# Design review: a minibinder for the DDX5 ATP-binding domain

The starting design is a three-helix, 63-residue minibinder against the helicase ATP-binding domain of human DDX5 (probable ATP-dependent RNA helicase). All structures and binding outcomes here are computational estimates, and none has been measured.

Target sequence: WPVALSGLDMVGVAQTGSGKTLSYLLPAIVHINHQPFLERGDGPICLVLAPTRELAQQVQQVAAEYCRACRLKSTCIYGGAPKGPQIRDLERGVEICIATPGRLIDFLECGKTNLRRTTYLVLDEADRMLDMGFEPQIRKIVDQIRPDRQTLMWSATWPKEVRQLAEDFLKDYIHI

Starting design: SNKERLHRLIIEFVRDVANGRFDRELAREVFELIKEVSAEESGGPNEAMDAIIYARYEIALRQ

In silico complex, binder last:
């Protein structure tokens, strides 16, 4: 059974709450612990895409506290803030990266990080990211992630656009 | 409070995982308490949260 390393892909239709964040961060920490240690130049093992700086910072706040306890590193990548500190975090190596799509693409294009080690992907508030016009950026990001990944998607609503995104990115997913 | 208890249990859990230990009873307790805290926040059971917790718990136990 360990060969089912991707676990189950899933779609959750639920309101935001602390339980949702923990429901994907704790399994991410377990997943990371089964992976080889990061080496110099490696990108994150876990990527969380969020629609806004505020949600990304909320997720990072939770992740940082628990990562500290287990000797993992996490960082938050978002626009409207200086790039330098975010780049330094990525250069030191982080296992968990929480990002808004636009800033992450900028760093990928500039070679400041990569998604070659990413095997656990979370799309948080997918309906909101689509409403904000991030679909092209999300697709560009996901194209750089190996297809044998585990993908989790969270959305408050389930319109056709969100369903199509799930069909394109998830494999044999559980719809909740 | 349940939130404070959950925080302490998560710290213990992730420290165990980092040291190559996976305590099944602790994992169950953490995931059950996540369900309780989530229900308190939403005012009732959350089926999506329960399914996610159950799926991840089952996978973790099989490893």
């Amino acid at each position: 059974w360990p060969v089912a390393l991707s676990g189950l892909d899933m779609v959750g239709v639920a309101q935001t709450g602390s339980g949702k964040t923990l429901s994907y961060l704790l399994p991410a920490i377990v997943h990371i612990n089964h992976q080889p240690f990061l080496e110099r130049g490696d990108g994150p093992i876990c990527l969380v895409l969020a629609p806004t700086r505020e949600l990304a910072q909320q997720v990072q706040q939770v992740a940082a506290e628990y990562c500290r306890a287990c000797r993992l590193k996490s960082t938050c990548i978002y626009g409207g803030a200086p790039k330098g500190p975010q780049i330094r975090d990525l250069e030191r190596g982080v296992e968990i990266c929480i990002a808004t799509p636009g800033r992450l693409i900028d760093f990928l294009e500039c070679g400041k990080t990569n998604l070659r080690r990413t095997t656990y992907l979370v799309l948080d508030e997918a309906d909101r990211m689509l409403d904000m016009g991030f679909e092209p950026q999300i697709r560009k990001i996901v194209d750089q992630i190996r297809p044998d990944r585990q993908t989790l998607m969270w959305s408050a609503t389930w319109p056709k656009e969100v369903r199509q995104l799930a069909e394109d990115f998830l494999k044999d997913y559980i719809h909740i | 409070s349940n939130k404070e208890r959950l925080h302490r249990l998560i710290i213990e859990f992730v420290r165990d995982v980092a040291n190559g230990r996976f305590d099944r009873e602790l994992a169950r307790e953490v995931f059950e308490l996540i369900k309780e805290v989530s229900a308190e926040e939403s005012g009732g059971p959350n089926e999506a949260m329960d399914a996610i917790i159950y799926a991840r718990y089952e996978i973790a136990l099989r490893q």

Binder helix 1 lays Ile10, Ile11, Phe13 and Val14 across a largely hydrophobic surface formed by target Leu22, Leu26, Ile29, Val30, Tyr66, Ala69 and Cys70. Helix 2 reaches target Ser18 and Leu22. Helix 3 spans target Lys20, Pro27 and the strand residues Met10, Trp154 and Ile176.

Each mutant is made from the template, the best design so far, and compared with it. Substituted residues always belong to the binder.

## 1. Val14 to Ile, Arg56 to Pro

Val14 in helix 1 touches target Ile29 and Cys70, and Arg56 in helix 3 rests on target Pro27. The mutant is predicted to bind about as strongly as the template, which stays.

In a shifted pose, Ile14 meets target Ile29, Tyr66 and Ala69, while Pro56 adds target Met10, Ser23, Leu152 and Trp154. Binder His7 loses its hydrogen bond to target Glu65, so gains and losses may cancel.

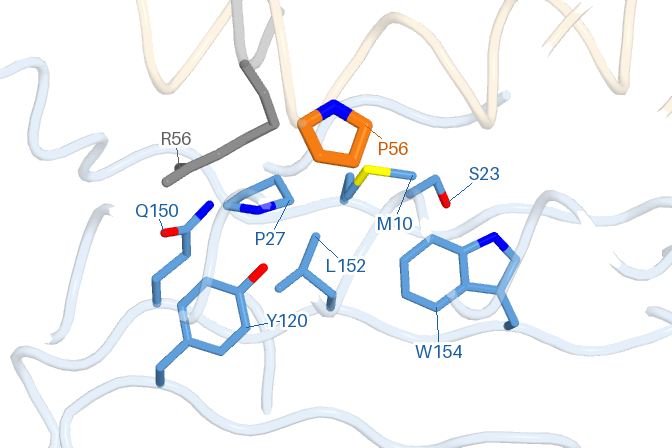
Arg56 to Pro near target Met10, Pro27 and Trp154, with the old side chain gray, the new one orange and target residues blue. In every panel, a dashed line is a polar contact in that particular model; the discussion ignores those that don't recur across predictions.

## 2. Ile10 to Val, Glu41 to Lys

Ile10 sits against target Leu22, Leu26 and Tyr66, and Glu41 in helix 2 hydrogen-bonds to target Ser18. With the template as reference, predicted affinity decreases sharply.

No reliable pose emerges. Reduced hydrophobic packing, the charge reversal or both could be responsible.

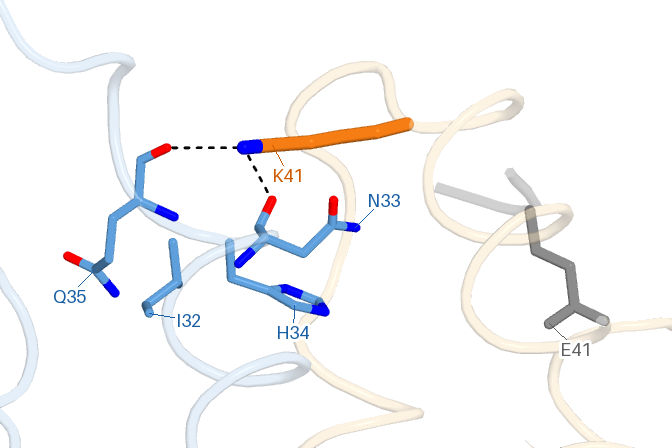
Glu41 to Lys near target Asn33 and His34, with the template overlaid on the mutant's pose.

## 3. Val14 to Trp, Glu41 to Asn, Ile52 to Gly

Val14 contacts target Ile29 and Cys70, Glu41 bonds to target Ser18, and Ile52 in helix 3 covers target Met10, Trp154 and Ile176. Against the template, computed binding is far worse.

The binder cannot be placed with confidence. Crowding, a shortened polar side chain and lost strand coverage are all plausible causes.

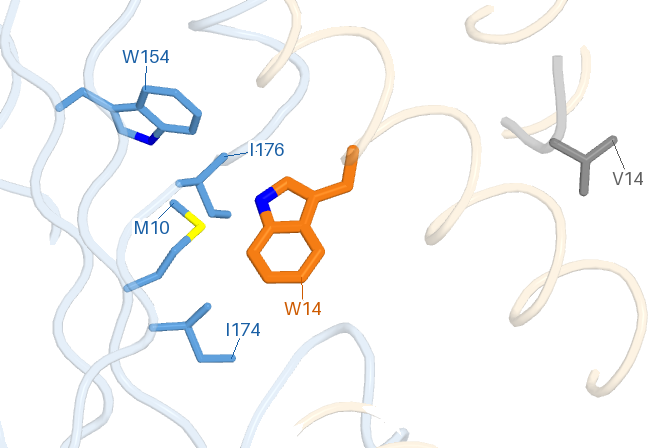
Val14 to Trp near target Met10, Trp154 and Ile176, with the template overlaid on the mutant's pose.

## 4. Arg56 to Gln, Ala60 to Val

In helix 3, Arg56 touches target Pro27, while Ala60 has no consistent partner. The mutant shows a large gain in predicted affinity and becomes the template.

The pose shifts, placing Gln56 against target Ser23, Pro27 and Trp154, and Val60 against target Pro27 and Val30. Removing a charge and adding nonpolar bulk probably suit this mostly hydrophobic surface, though neither substitution is tested alone.

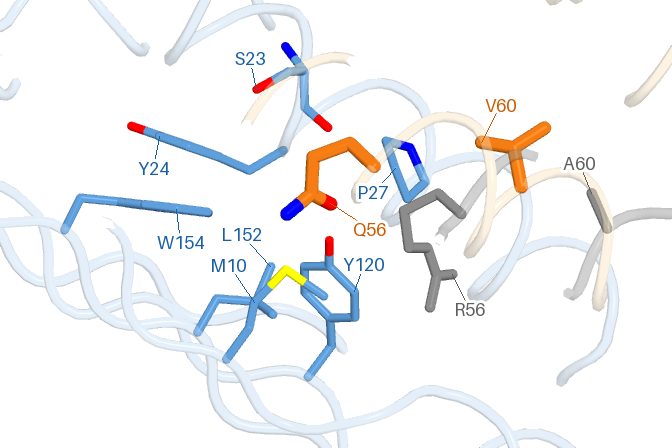
Arg56 to Gln and Ala60 to Val near target Ser23, Pro27 and Trp154.

## 5. Asn19 to Leu

Asn19 in helix 1 only grazes target Arg71. Relative to the template, modelled binding is essentially unchanged, and the substitution is not kept.

Leu19 finds no lasting contact, suggesting that this position lies outside the main interface.

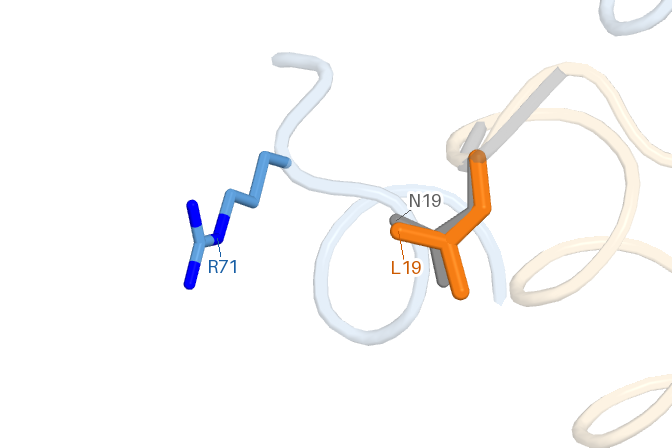
Asn19 to Leu near target Arg71.

## 6. His7 to Asn

His7 in helix 1 both hydrogen-bonds to and rests against target Glu65 and Tyr66. Predicted affinity is probably reduced, so histidine stays.

Asn7 keeps the hydrogen bonds but loses the packing, which suggests that the ring itself contributes.

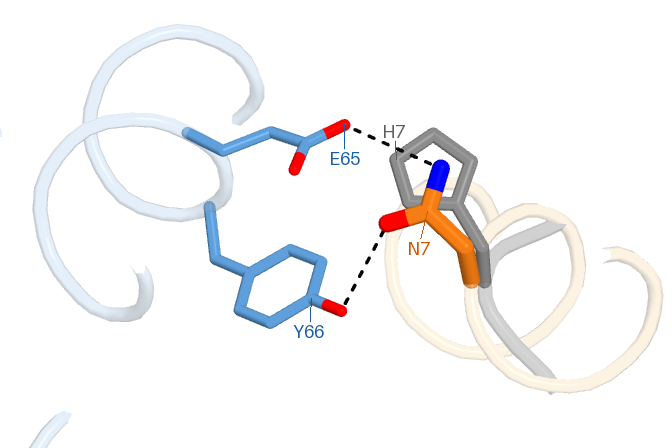
His7 to Asn beside target Glu65 and Tyr66.

## 7. Met49 to Ile

Met49 in helix 3 lies against target Lys20. The mutant is predicted to bind less strongly than the template.

Ile49 merely brushes the target around Gln15 and Gly17. The shorter, branched side chain apparently cannot reach the lysine as flexible methionine does.

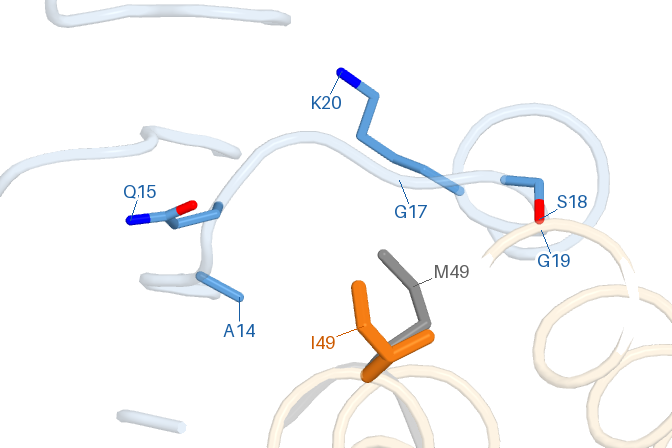
Met49 to Ile near target Gln15, Gly17 and Lys20.

## 8. Val14 to Tyr

Val14 nestles against target Ile29 and Cys70. Compared with the template, computed affinity falls steeply.

The model finds no dependable arrangement. Since isoleucine is tolerated in mutant 1, alongside another substitution, this site probably accepts modest aliphatic groups but lacks room for an aromatic ring.

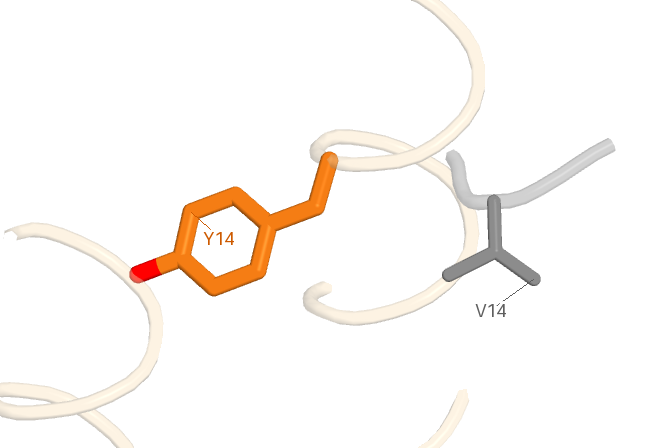
Val14 to Tyr, with the template overlaid on the mutant's pose.

## 9. Ala18 to Ile, Ala51 to Trp, Gln63 to Ser

Ala18 in helix 1 touches target Cys70, and Ala51 in helix 3 skims target Ile176. The terminal Gln63 engages target Val30, His31 and His34. Predicted binding is far worse than the template's.

The pose is uncertain, so contacts cannot explain the result. Added bulk at either alanine or lost terminal interactions might contribute.

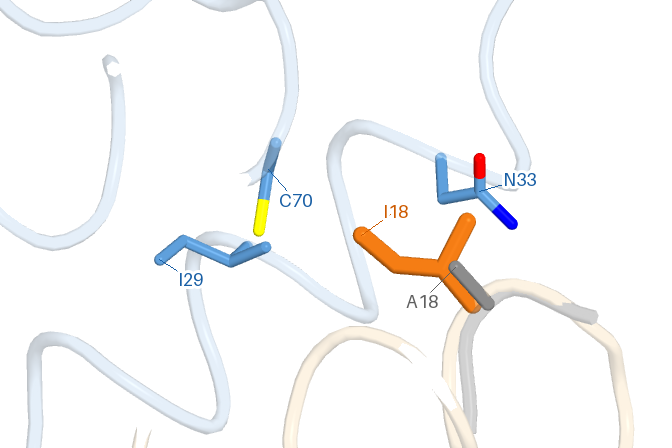
Ala18 to Ile near target Ile29, Asn33 and Cys70, with the template overlaid on the mutant's pose.

## 10. Val17 to Ala

Val17 in helix 1 leans on target Val30 and Asn33. The mutant shows no appreciable change in predicted affinity, and valine stays.

Ala17 retains only slight contact with target Asn33. The lost packing may be dispensable, or offset as binder Met49 and Ile52 pick up target Thr16 and Met10, respectively.

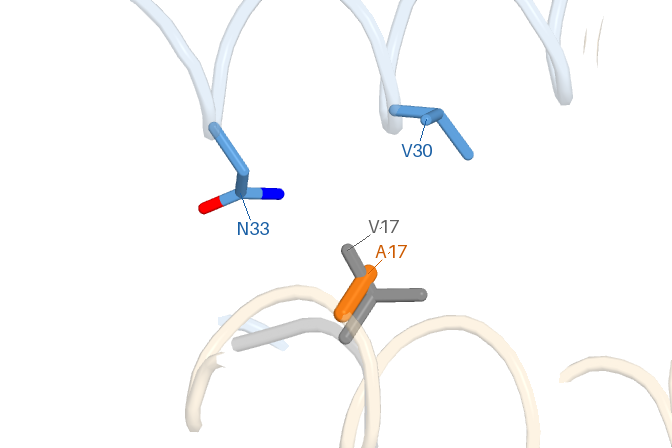
Val17 to Ala beside target Val30 and Asn33.

## 11. Gln56 to Met

Gln56 contacts target Ser23, Pro27 and Trp154. Modelled binding improves relative to the template, and Met56 is carried forward.

Methionine keeps those partners and adds target Met10, Tyr24 and Leu152. Its flexible, nonpolar chain likely fills the pocket between helix and strands more completely.

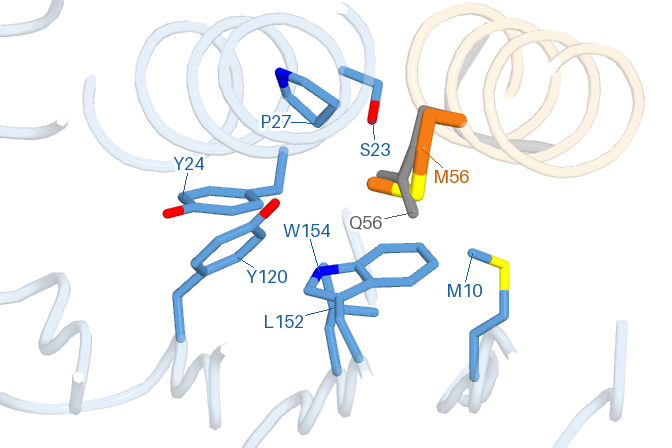
Gln56 to Met among target Met10, Tyr24, Pro27, Leu152 and Trp154.

## 12. Ser38 to Asp

Ser38 in helix 2 just reaches target Gly19. Predicted affinity is about the same, so the template stands.

Asp38 sits against target Gly19 and hydrogen-bonds to its backbone. Losses elsewhere, including binder Met56's contact with target Tyr24, may balance this.

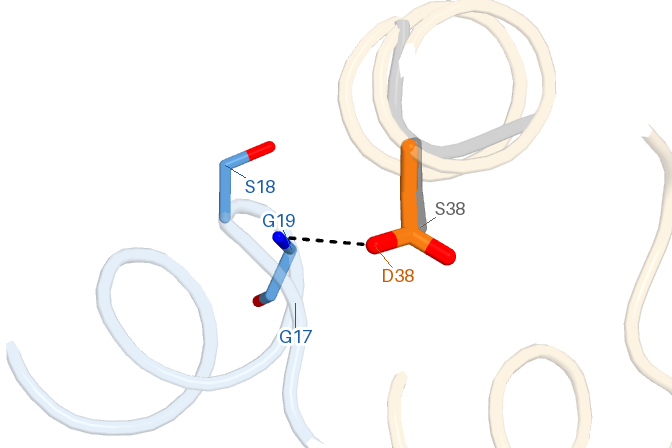
Ser38 to Asp near target Gly17, Ser18 and Gly19.

## 13. His7 to Trp, Gln63 to Thr

His7 bonds to target Glu65 and Tyr66, while Gln63 touches target Val30 in this template. The mutant is predicted to bind far less strongly.

No convincing complex results. Tryptophan may disrupt histidine's polar fit, but a cost from Thr63 cannot be excluded.

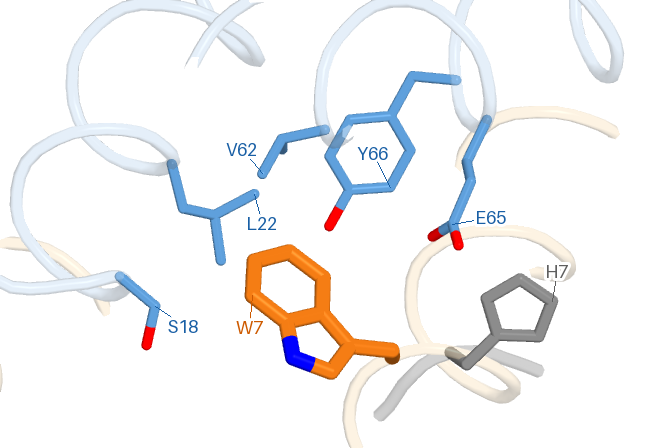
His7 to Trp near target Leu22, Glu65 and Tyr66.

## 14. Val17 to Ala, Met49 to Thr

Val17 contacts target Val30 and Asn33, and Met49 contacts target Lys20. With the template as reference, computed affinity decreases.

Ala17 only grazes its partners, and Thr49 meets target Ser18 instead of Lys20. Mutants 7 and 10 point to losing methionine as the likelier cause, although they use an earlier template.

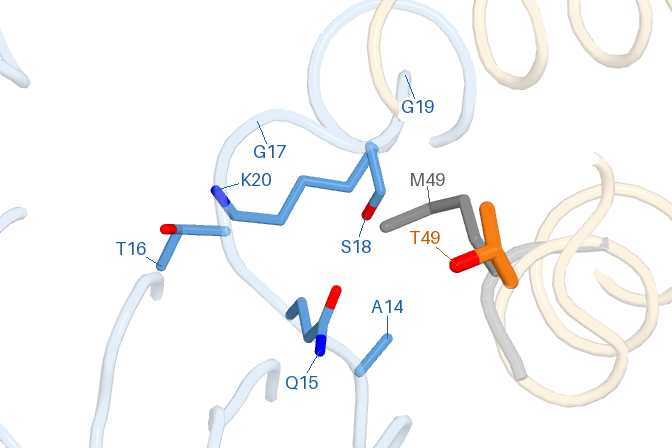
Met49 to Thr near target Ser18, Gly19 and Lys20.

## 15. Ile53 to Tyr

Ile53 in helix 3 lightly contacts target Gly19 and Ser23. Against the template, predicted binding is far worse.

Tyr53 hydrogen-bonds to the backbone of target Gly19 and presses on target Ser23. However, binder Phe31 loses target Leu26, and binder Ile34 loses target Gly19 and Leu22. The ring may wedge helix 2 away, costing more than the new bond provides.

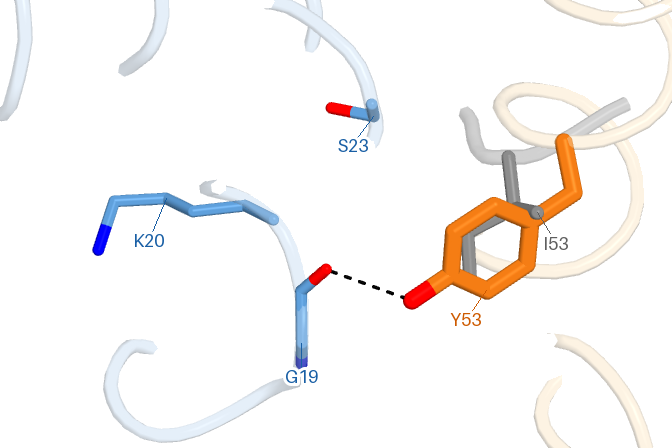
Ile53 to Tyr near target Gly19, Lys20 and Ser23.

## 16. Ser38 to Asp, Met56 to Gln, Ile59 to Arg

Ser38 brushes target Gly19, Met56 fills the pocket by target Trp154, and Ile59 in helix 3 skims target Leu8, Pro27 and Gln150. The mutant gains predicted affinity and becomes the template.

Asp38, Gln56 and Arg59 hydrogen-bond to the target backbone at Gly19, Ser23 and Leu8, respectively. Arg59 also bonds to target Gln150 and lies along target Pro27. Earlier, Asp38 alone is neutral and glutamine trails methionine at 56. That hints at a role for Arg59, but no mutant isolates it, so the gain belongs to the combination.

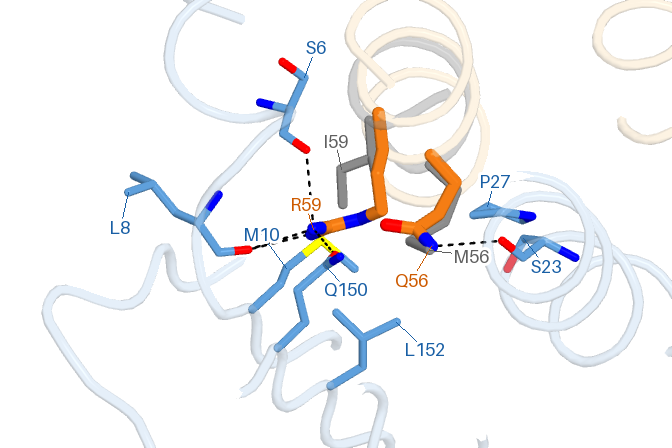
Met56 to Gln and Ile59 to Arg near target Leu8, Ser23, Pro27 and Gln150.

## The resulting design

Mutant 16 is the best overall. It carries Ser38 to Asp, Arg56 to Gln, Ile59 to Arg and Ala60 to Val. Its interface is modelled with confidence, and its predicted binding is far better than the starting design's.

Final sequence: SNKERLHRLIIEFVRDVANGRFDRELAREVFELIKEVDAEESGGPNEAMDAIIYAQYERVLRQ

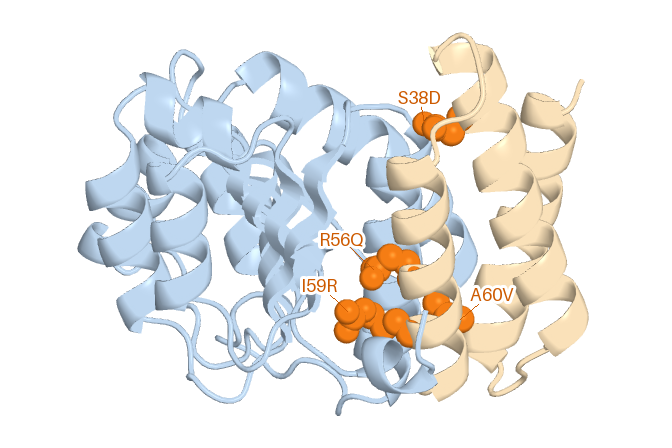
The final complex, with the target pale blue, the binder pale orange and side chains that differ from the start as orange spheres.

## What this target wants from a binder

On helix 1, the predictions favor keeping aliphatic residues at 10, 11 and 14 against the target's hydrophobic helical face, and probably histidine at 7 beside target Glu65 and Tyr66. Binder positions 17 and 19 appear more forgiving. On helix 2, the best design holds Phe31 and Ile34 against target Leu26 and Leu22, with Asp38 and Glu41 bonding to target Gly19 and Ser18.

Every predicted improvement involves helix 3. The favored arrangement has flexible methionine at 49, isoleucine at 52 over the target's strands, uncharged methionine or glutamine at 56, and valine at 60. Arginine at 59, together with Asp38 and Gln56, adds hydrogen bonds to the target backbone.

The predictions argue against tyrosine at 14 or 53, and probably other bulky aromatics there, and against short, branched side chains at 49. They also discourage adding a hydrogen bond at the expense of existing hydrophobic packing.